# Side-chain changes in a minibinder against an NaeI domain-containing protein

The target was a type II restriction enzyme NaeI domain-containing protein from Actinomycetes, possibly a single domain of it: MDMQADPARDAVVLELRRLDPGAQSTGQVLRDTFDQLYDGVRTQRYRWDQLFKTEKTHFGTLIEINLQRQFKYADGRKLDYSISGHEVDAKYSQSVGGWMLPPEAVGELCMVITASDARSKFSLGVVRASENLLNGGSNRDAKRTLSAAGRSAIKWLQKDADLPPNTLLQMPAEDVTAVLAAGAGTSRVSELFRRTVGQVVGRAAVATAAAQLDVTRRVRGGQSGSRDPLASEGIVILGGAYDWQRDAARQLGLPVPRRTEYVAGYVSPPSAGGNGRVAHGPTGILLSAATAETRKGFSPAWYGERRGRA

The starting design was a minibinder of 66 residues: DELYDKILYLIDQLDDEDTQESLKDLLFSGGFTEENYEEMEREFKEDGEDTEEVKEIFRLLREYRR

This is the structural model for those sequences.
Amino acid sequence: MDMQADPARDAVVLELRRLDPGAQSTGQVLRDTFDQLYDGVRTQRYRWDQLFKTEKTHFGTLIEINLQRQFKYADGRKLDYSISGHEVDAKYSQSVGGWMLPPEAVGELCMVITASDARSKFSLGVVRASENLLNGGSNRDAKRTLSAAGRSAIKWLQKDADLPPNTLLQMPAEDVTAVLAAGAGTSRVSELFRRTVGQVVGRAAVATAAAQLDVTRRVRGGQSGSRDPLASEGIVILGGAYDWQRDAARQLGLPVPRRTEYVAGYVSPPSAGGNGRVAHGPTGILLSAATAETRKGFSPAWYGERRGRA
Amino acid sequence: DELYDKILYLIDQLDDEDTQESLKDLLFSGGFTEENYEEMEREFKEDGEDTEEVKEIFRLLREYRR
Repeated sequence: MDMQADPARDAVVLELRRLDPGAQSTGQVLRDTFDQLYDGVRTQRYRWDQLFKTEKTHFGTLIEINLQRQFKYADGRKLDYSISGHEVDAKYSQSVGGWMLPPEAVGELCMVITASDARSKFSLGVVRASENLLNGGSNRDAKRTLSAAGRSAIKWLQKDADLPPNTLLQMPAEDVTAVLAAGAGTSRVSELFRRTVGQVVGRAAVATAAAQLDVTRRVRGGQSGSRDPLASEGIVILGGAYDWQRDAARQLGLPVPRRTEYVAGYVSPPSAGGNGRVAHGPTGILLSAATAETRKGFSPAWYGERRGRA
Repeated sequence: DELYDKILYLIDQLDDEDTQESLKDLLFSGGFTEENYEEMEREFKEDGEDTEEVKEIFRLLREYRR
């Protein structure tokens, strides 16, 4: 409600928007922070309720660290950060209004963050925790919360934006069980893609399934990767790290993967007189979009030479 | 942070984009063990991808993890 001029708040908001238009990098940092906490390569965990209580209590601190690392925020003298020369404290909560503000944050600029893996949503905003924007009481630790006026005063960079998806969490639990039971690392990755055709698959999901860090090797062509066996089944795998593969996903009508994502699609070699969606490989060879029922095996040569291999 | 930037710079100088992405998988993942590095180094060697540049990047990644 009190919308008085606050040049320091406005400078921080402007700098955050400059560094991260649309809060795209923040969303990815939050995705990565969940995945860091799960430690899926070692633990096979992918759900919040699989974490120990002591691990959950560190999530907010990990966010603060990872945001600082990503955006190179300077240390604050009193608070977490100095942004455009202004002291800023970072606060995480599962929900808007759940931020517990310690006494030292009263009157200060707060970067307020929500992130929920279960809801696949995040929020990022800036607010000055002025006395008139806080509820009148405090808890036993002297922590305070924003009033309705305080919540209305938040300058949102993003509110309820989509978090990059947690592939394994979005799958039916029985499908995840089948993936994890499918034998060795690459066999699990192949099963993961068989069960997620048409959906984006995050790098962390592949690593968790494989129990191996080298996701690129698990996906690529050759004896250790999923592309060759899945090509024989009429399934193409396209990664977001490569422009031509993002283009191919678009051409096939698939979701276009982000840089740390993959997508599988049902395909067939084109037949004479076909009129459906087609994608060019790097050599100009075509694949036609297909359904689970019309897919046909194709040559892994469609991917071209293993690009960049010595 | 200087070490992180150095590792990224060295990865970006490699000719092979898949090698770049595999090494970024390590750098980006965090919280991994020596057994994970040994497995990856073994696979690089088996595939003939363990150049002197790649070996140096693995050494720096171990240092960064600590």

The site combined a stretch of the target from Gln212 to Arg220, rich in arginine, with the nearby loop residue Tyr242. The binder's second helix ran past target Tyr242, Thr216, Asp214 and Leu213, while its third helix and the following loop presented acidic side chains to target Arg217, Arg218 and Arg220.

All structures and effects described here were computed, and none was confirmed by experiment. Each mutant was built on the best design so far, called the incumbent, and compared with it. Changed positions always belong to the binder.

## 1. Aspartate 18 to asparagine

Under the change of aspartate 18 to asparagine, predicted binding was better. In the second helix, Asp18 had rested against target Thr216 and hydrogen-bonded to Tyr242. Asn18 kept the Thr216 contact, reached Arg220 and hydrogen-bonded to Glu305 instead, plausibly because an amide can donate to a carboxylate that aspartate would repel.

The pose also shifted, pairing binder Asp15 with target Arg306 and bringing binder Glu21 against target Tyr242, so the benefit may have been distributed. This mutant became the incumbent.

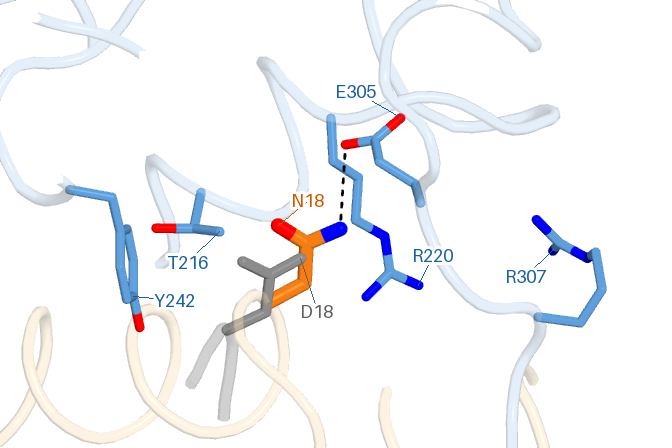
Aspartate 18 to asparagine near target Thr216, Arg220, Tyr242 and Glu305, with the old side chain gray, the new one orange and target residues blue. Only one of the repeated predictions is pictured each time, with dashes for its possible hydrogen bonds; a bond that most other predictions lack is treated as absent in the text.

## 2. Phenylalanine 32 to alanine and asparagine 36 to aspartate

When phenylalanine 32 was changed to alanine and asparagine 36 to aspartate, computed binding went up. Phe32, in the loop between the second and third helices, had no stable target contact in the incumbent, and Ala32 only grazed target Arg42 and Leu213. In the third helix, Asp36 stayed against Leu213 and added a salt bridge to Arg42, which also hydrogen-bonded to the backbone of binder Gly31.

Either the smaller side chain or the new charge might have helped the binder approach Arg42. Both changes were carried forward.

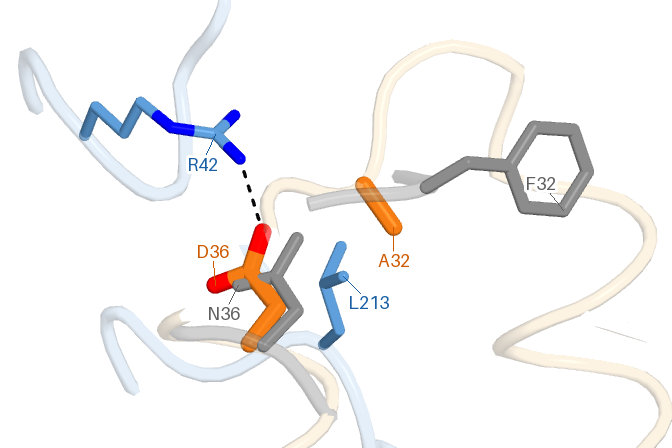
Phenylalanine 32 to alanine and asparagine 36 to aspartate, with target Arg42 and Leu213.

## 3. Methionine 40 to leucine

Relative to the incumbent, the methionine 40 to leucine mutant was predicted to bind far worse. Met40, in the third helix, had lain against target Asp214. Leu40 retained that contact and added target Gln212, to which binder Glu43 gained a hydrogen bond. These contacts did not explain the loss, although branched leucine may have fitted less well than flexible methionine. Met40 was retained.

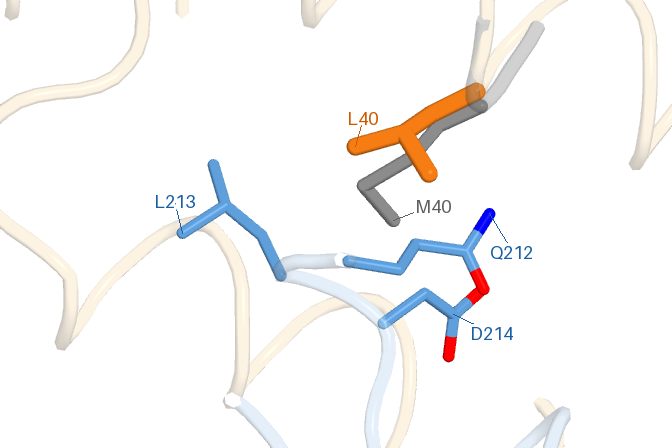
Methionine 40 to leucine, with target Gln212, Leu213 and Asp214.

## 4. Aspartate 25 to phenylalanine and glutamate 43 to tyrosine

With aspartate 25 changed to phenylalanine and glutamate 43 to tyrosine, modelled binding was far worse, and the binder could not be placed reliably. Asp25, in the second helix, had formed a salt bridge with target Arg203 and hydrogen bonds to Thr216 and the backbone of Val215 and Thr216. Glu43, in the third, had lain against target Arg217 and paired with Arg218.

Both acids sat near the like charge of target Asp214, but any relief of repulsion was apparently outweighed by lost polar contacts or added bulk. Their separate effects were unresolved, and both changes were discarded.

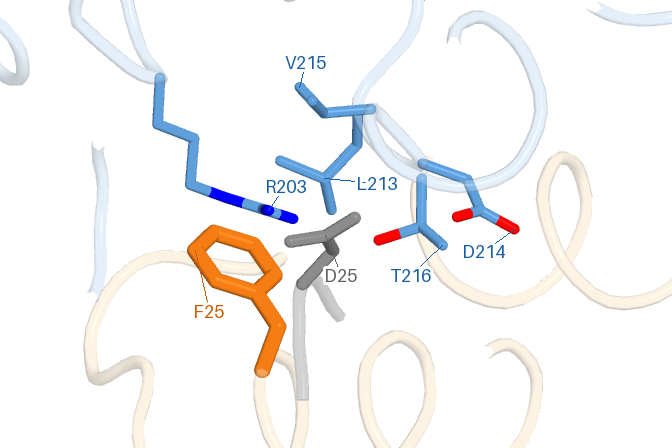
Aspartate 25 to phenylalanine, with target Arg203, Asp214, Val215 and Thr216.

## 5. Aspartate 36 to glutamine

When aspartate 36 was changed to glutamine, expected binding stayed roughly flat. Gln36 still touched target Leu213, but the salt bridge to target Arg42 disappeared, as did the hydrogen bond from that arginine to binder Gly31. The Arg42 contacts therefore seemed dispensable, which cautioned against crediting the second mutant's gain to its salt bridge alone. The incumbent kept Asp36.

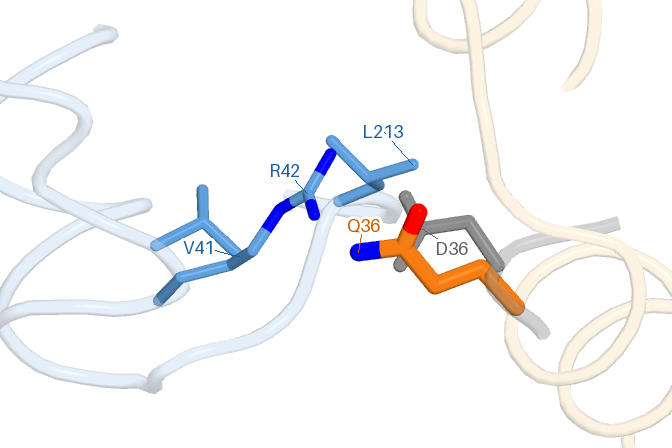
Aspartate 36 to glutamine, with target Val41, Arg42 and Leu213.

## 6. Lysine 24 to glutamate and aspartate 36 to proline

Compared with the incumbent, the mutant changing lysine 24 to glutamate and aspartate 36 to proline was predicted to bind far worse, with no dependable pose. Lys24, in the second helix, had been close to target Arg259, so reversing its charge could in principle have removed a repulsion.

Since glutamine had been tolerated at position 36, losing the Arg42 salt bridge was an unlikely explanation. Proline may have distorted the third helix, but the pairing left Glu24 untested on its own. Neither change was kept.

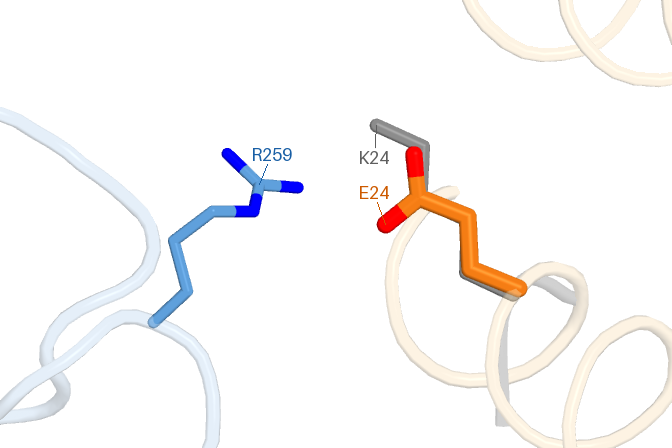
Lysine 24 to glutamate near target Arg259, with the mutant laid onto the earlier design's pose.

## 7. Phenylalanine 44 to aspartate

Under the change of phenylalanine 44 to aspartate, computed binding was far worse, and the model settled on no convincing arrangement. Phe44, in the third helix, had lain against target Arg217. An aromatic ring offers arginine a broad surface and may also support the binder's own fold. A short acid, despite its complementary charge, probably supplied neither. Phe44 remained.

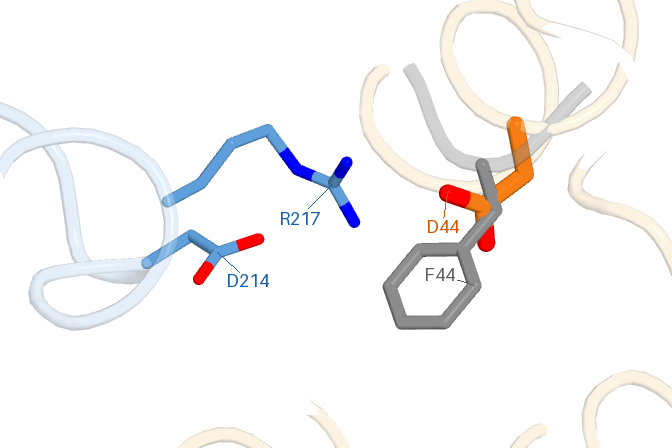
Phenylalanine 44 to aspartate near target Asp214 and Arg217, with the mutant superimposed on the earlier design's pose.

## 8. Serine 22 to glutamate

When serine 22 was changed to glutamate, predicted binding went down. Ser22, in the second helix, had hydrogen-bonded to target Asp214. Glu22 formed salt bridges with target Arg217 and Arg220 and touched Thr216, but pressed its negative charge against Asp214.

Binder Asp25 also lost its hydrogen bonds to the backbone of target Val215 and Thr216. The new salt bridges, including one from binder Asp15 to target Arg307, apparently did not compensate for disturbing this close polar fit. Serine was retained.

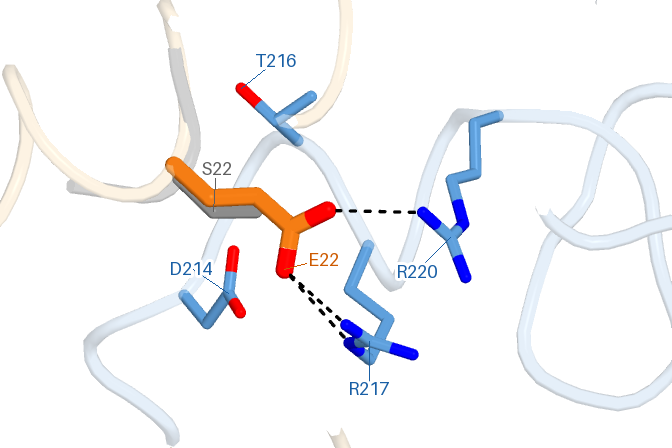
Serine 22 to glutamate, with target Asp214, Thr216, Arg217 and Arg220.

## 9. Glutamate 17 to phenylalanine

Relative to the incumbent, the glutamate 17 to phenylalanine mutant was expected to bind far worse, and its placement was uncertain. Early in the second helix, Glu17 had rested on target Tyr242, hydrogen-bonding to it through the binder backbone, and had also hydrogen-bonded to Trp244. Although these neighbors were aromatic, the position seemed to need a hydrogen-bond acceptor more than another ring. The change was discarded.

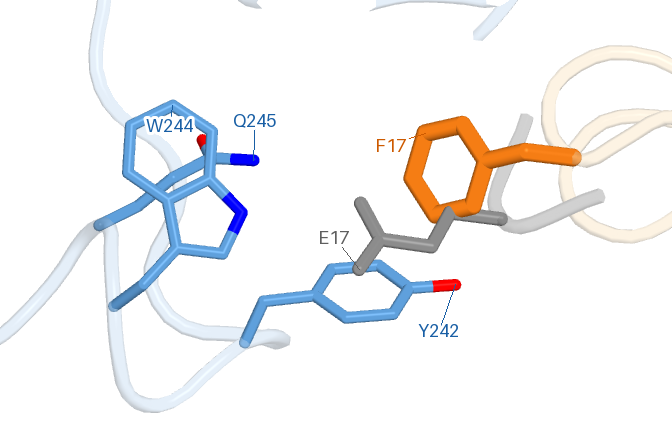
Glutamate 17 to phenylalanine, with target Tyr242, Trp244 and Gln245.

## 10. Serine 22 to valine and glutamate 39 to isoleucine

With serine 22 changed to valine and glutamate 39 to isoleucine, modelled binding was far worse, and no reliable complex emerged. Ser22 had hydrogen-bonded to target Asp214, and Glu39, in the third helix, to target Gln212. Neither branched, nonpolar replacement could make such a bond. The result was consistent with a preference for serine at position 22, but either change could have been responsible, and neither was kept.

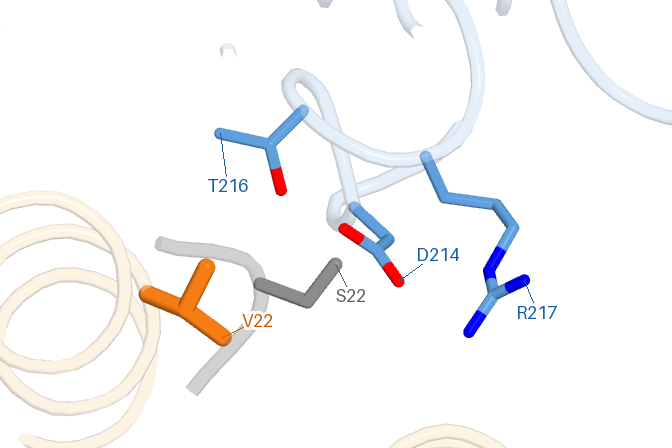
Serine 22 to valine, with target Asp214, Thr216 and Arg217.

## 11. Glutamine 20 to arginine

When glutamine 20 was changed to arginine, computed binding went up. In the second helix, Gln20 had hydrogen-bonded to target Tyr242. Arg20 preserved the bond and also lay against the tyrosine, while binder Glu17 gained a hydrogen bond to target Gln245. The longer side chain and flat guanidinium group probably covered the tyrosine more fully. This mutant became the incumbent.

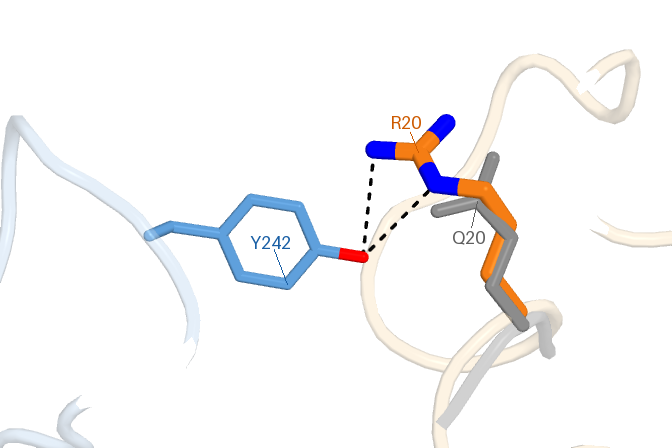
Glutamine 20 to arginine, with target Tyr242.

## 12. Glutamate 39 to lysine and phenylalanine 44 to glutamate

Against the new incumbent, the mutant changing glutamate 39 to lysine and phenylalanine 44 to glutamate was predicted to bind far worse, without a trustworthy pose. Glu39 had by then paired with target Arg218 as well as bonding to Gln212, and lysine would be expected to repel that arginine.

Glu44 removed the ring from target Arg217, as the unfavorable aspartate had done. That loss might have sufficed, leaving the cost of Lys39 unknown. Both changes were dropped.

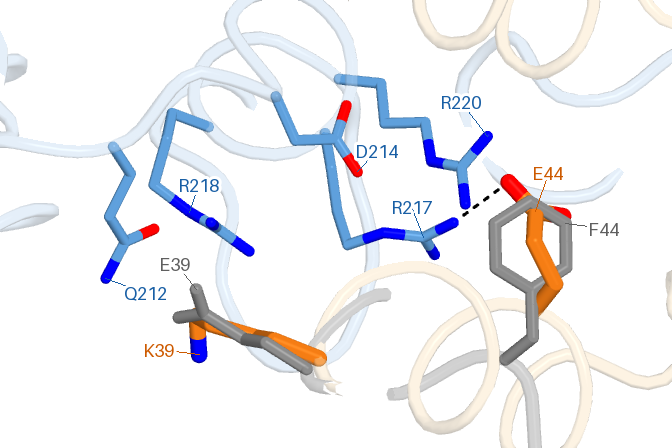
Glutamate 39 to lysine and phenylalanine 44 to glutamate, with target Gln212, Asp214, Arg217 and Arg218.

## 13. Leucine 26 to isoleucine

Under the change of leucine 26 to isoleucine, predicted binding was essentially unaffected. This second-helix position had touched target Leu213 in the starting design, but neither Leu26 in the incumbent nor Ile26 made a persistent target contact. Binder Asp25 gained contacts with target Arg203 and Val215, while binder Glu39 and Met40 lost theirs with target Gln212 and Asp214, respectively. These adjustments may have offset one another, and Leu26 stayed.

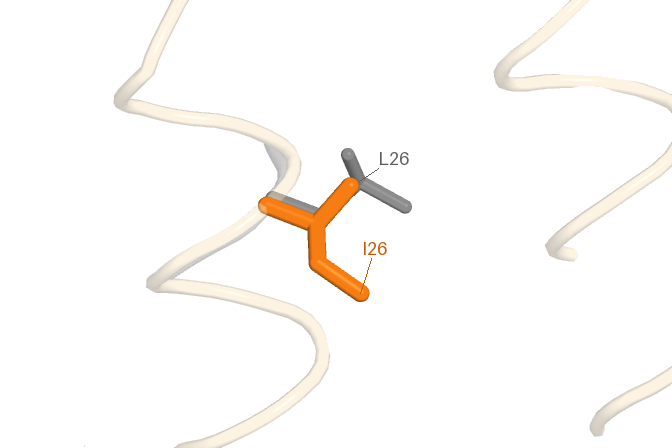
Leucine 26 to isoleucine, with no target residue close enough to be drawn.

## 14. Glutamate 17 to lysine

When glutamate 17 was changed to lysine, expected binding fell sharply and the pose became indeterminate. Glu17 had lain on target Tyr242 and hydrogen-bonded to Trp244 and Gln245. Like phenylalanine, lysine has no side-chain acceptor, which suggested a shared cause for the two losses. Glu17 was retained.

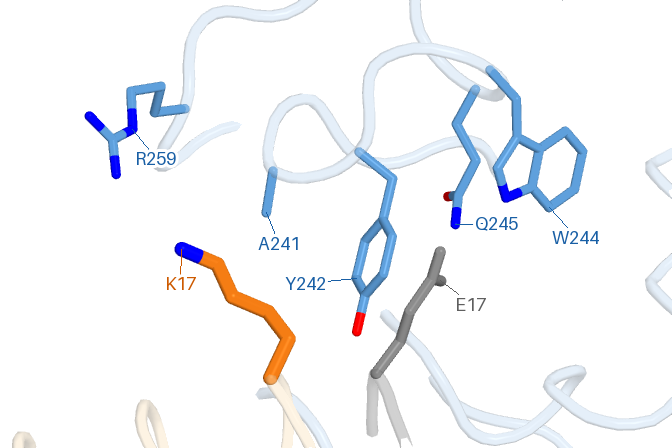
Glutamate 17 to lysine, with target Tyr242, Trp244, Gln245 and Arg259.

## 15. Glutamate 21 to aspartate

Relative to the incumbent, the glutamate 21 to aspartate mutant was predicted to bind worse. In the second helix, Glu21 had touched target Thr216, Ala241 and Tyr242, hydrogen-bonded to Tyr242 and formed a salt bridge with Arg259. Asp21, shorter by a methylene group, kept the Thr216 and Tyr242 contacts but reached neither Ala241 nor Arg259.

Binder Glu17 also lost its hydrogen bonds to target Trp244 and Gln245, and binder Arg20 its bond to target Tyr242. Side-chain length thus appeared to sustain the surrounding network, and Glu21 was kept.

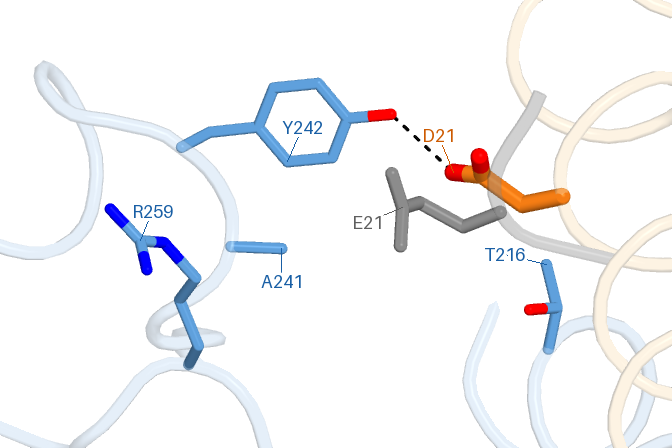
Glutamate 21 to aspartate, with target Thr216, Ala241, Tyr242 and Arg259.

## The best design and the preferences of the target

The best design was the eleventh mutant, which carried Asn18, Arg20, Ala32 and Asp36. It was predicted to bind far better than the starting design, through a confidently modelled interface.

Its sequence was: DELYDKILYLIDQLDDENTRESLKDLLFSGGATEEDYEEMEREFKEDGEDTEEVKEIFRLLREYRR

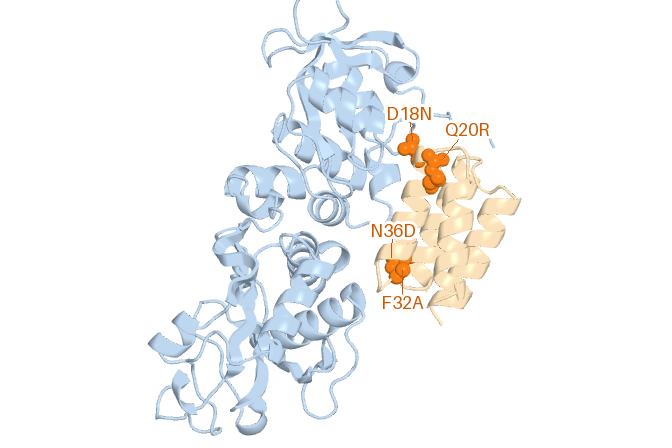
The final complex, with the target pale blue, the binder pale orange and the side chains differing from the start shown as orange spheres.

Along the binder's second helix, the predictions favored precisely sized polar side chains. These were an acceptor at position 17 for target Trp244 and Gln245, a neutral amide at 18 near target Glu305, arginine at 20 against target Tyr242, an acid at 21 long enough to reach target Arg259, and a small hydroxyl at 22 for target Asp214.

In the third helix, they favored flexible methionine at 40 against target Asp214 and an aromatic ring at 44 against target Arg217. Binder Asp25, Glu39, Glu43, Asp47 and Glu49 complemented the target's arginines, although none was changed alone. Positions 26 and 36 were more permissive, accepting isoleucine and glutamine, respectively.

The predictions argued against phenylalanine or lysine at 17, a shorter acid at 21, glutamate at 22, leucine at 40 and an acid at 44, and less certainly against proline at 36. Although the site was rich in arginine, added negative charge was not favored where it displaced a close-fitting hydrogen bond or an aromatic contact.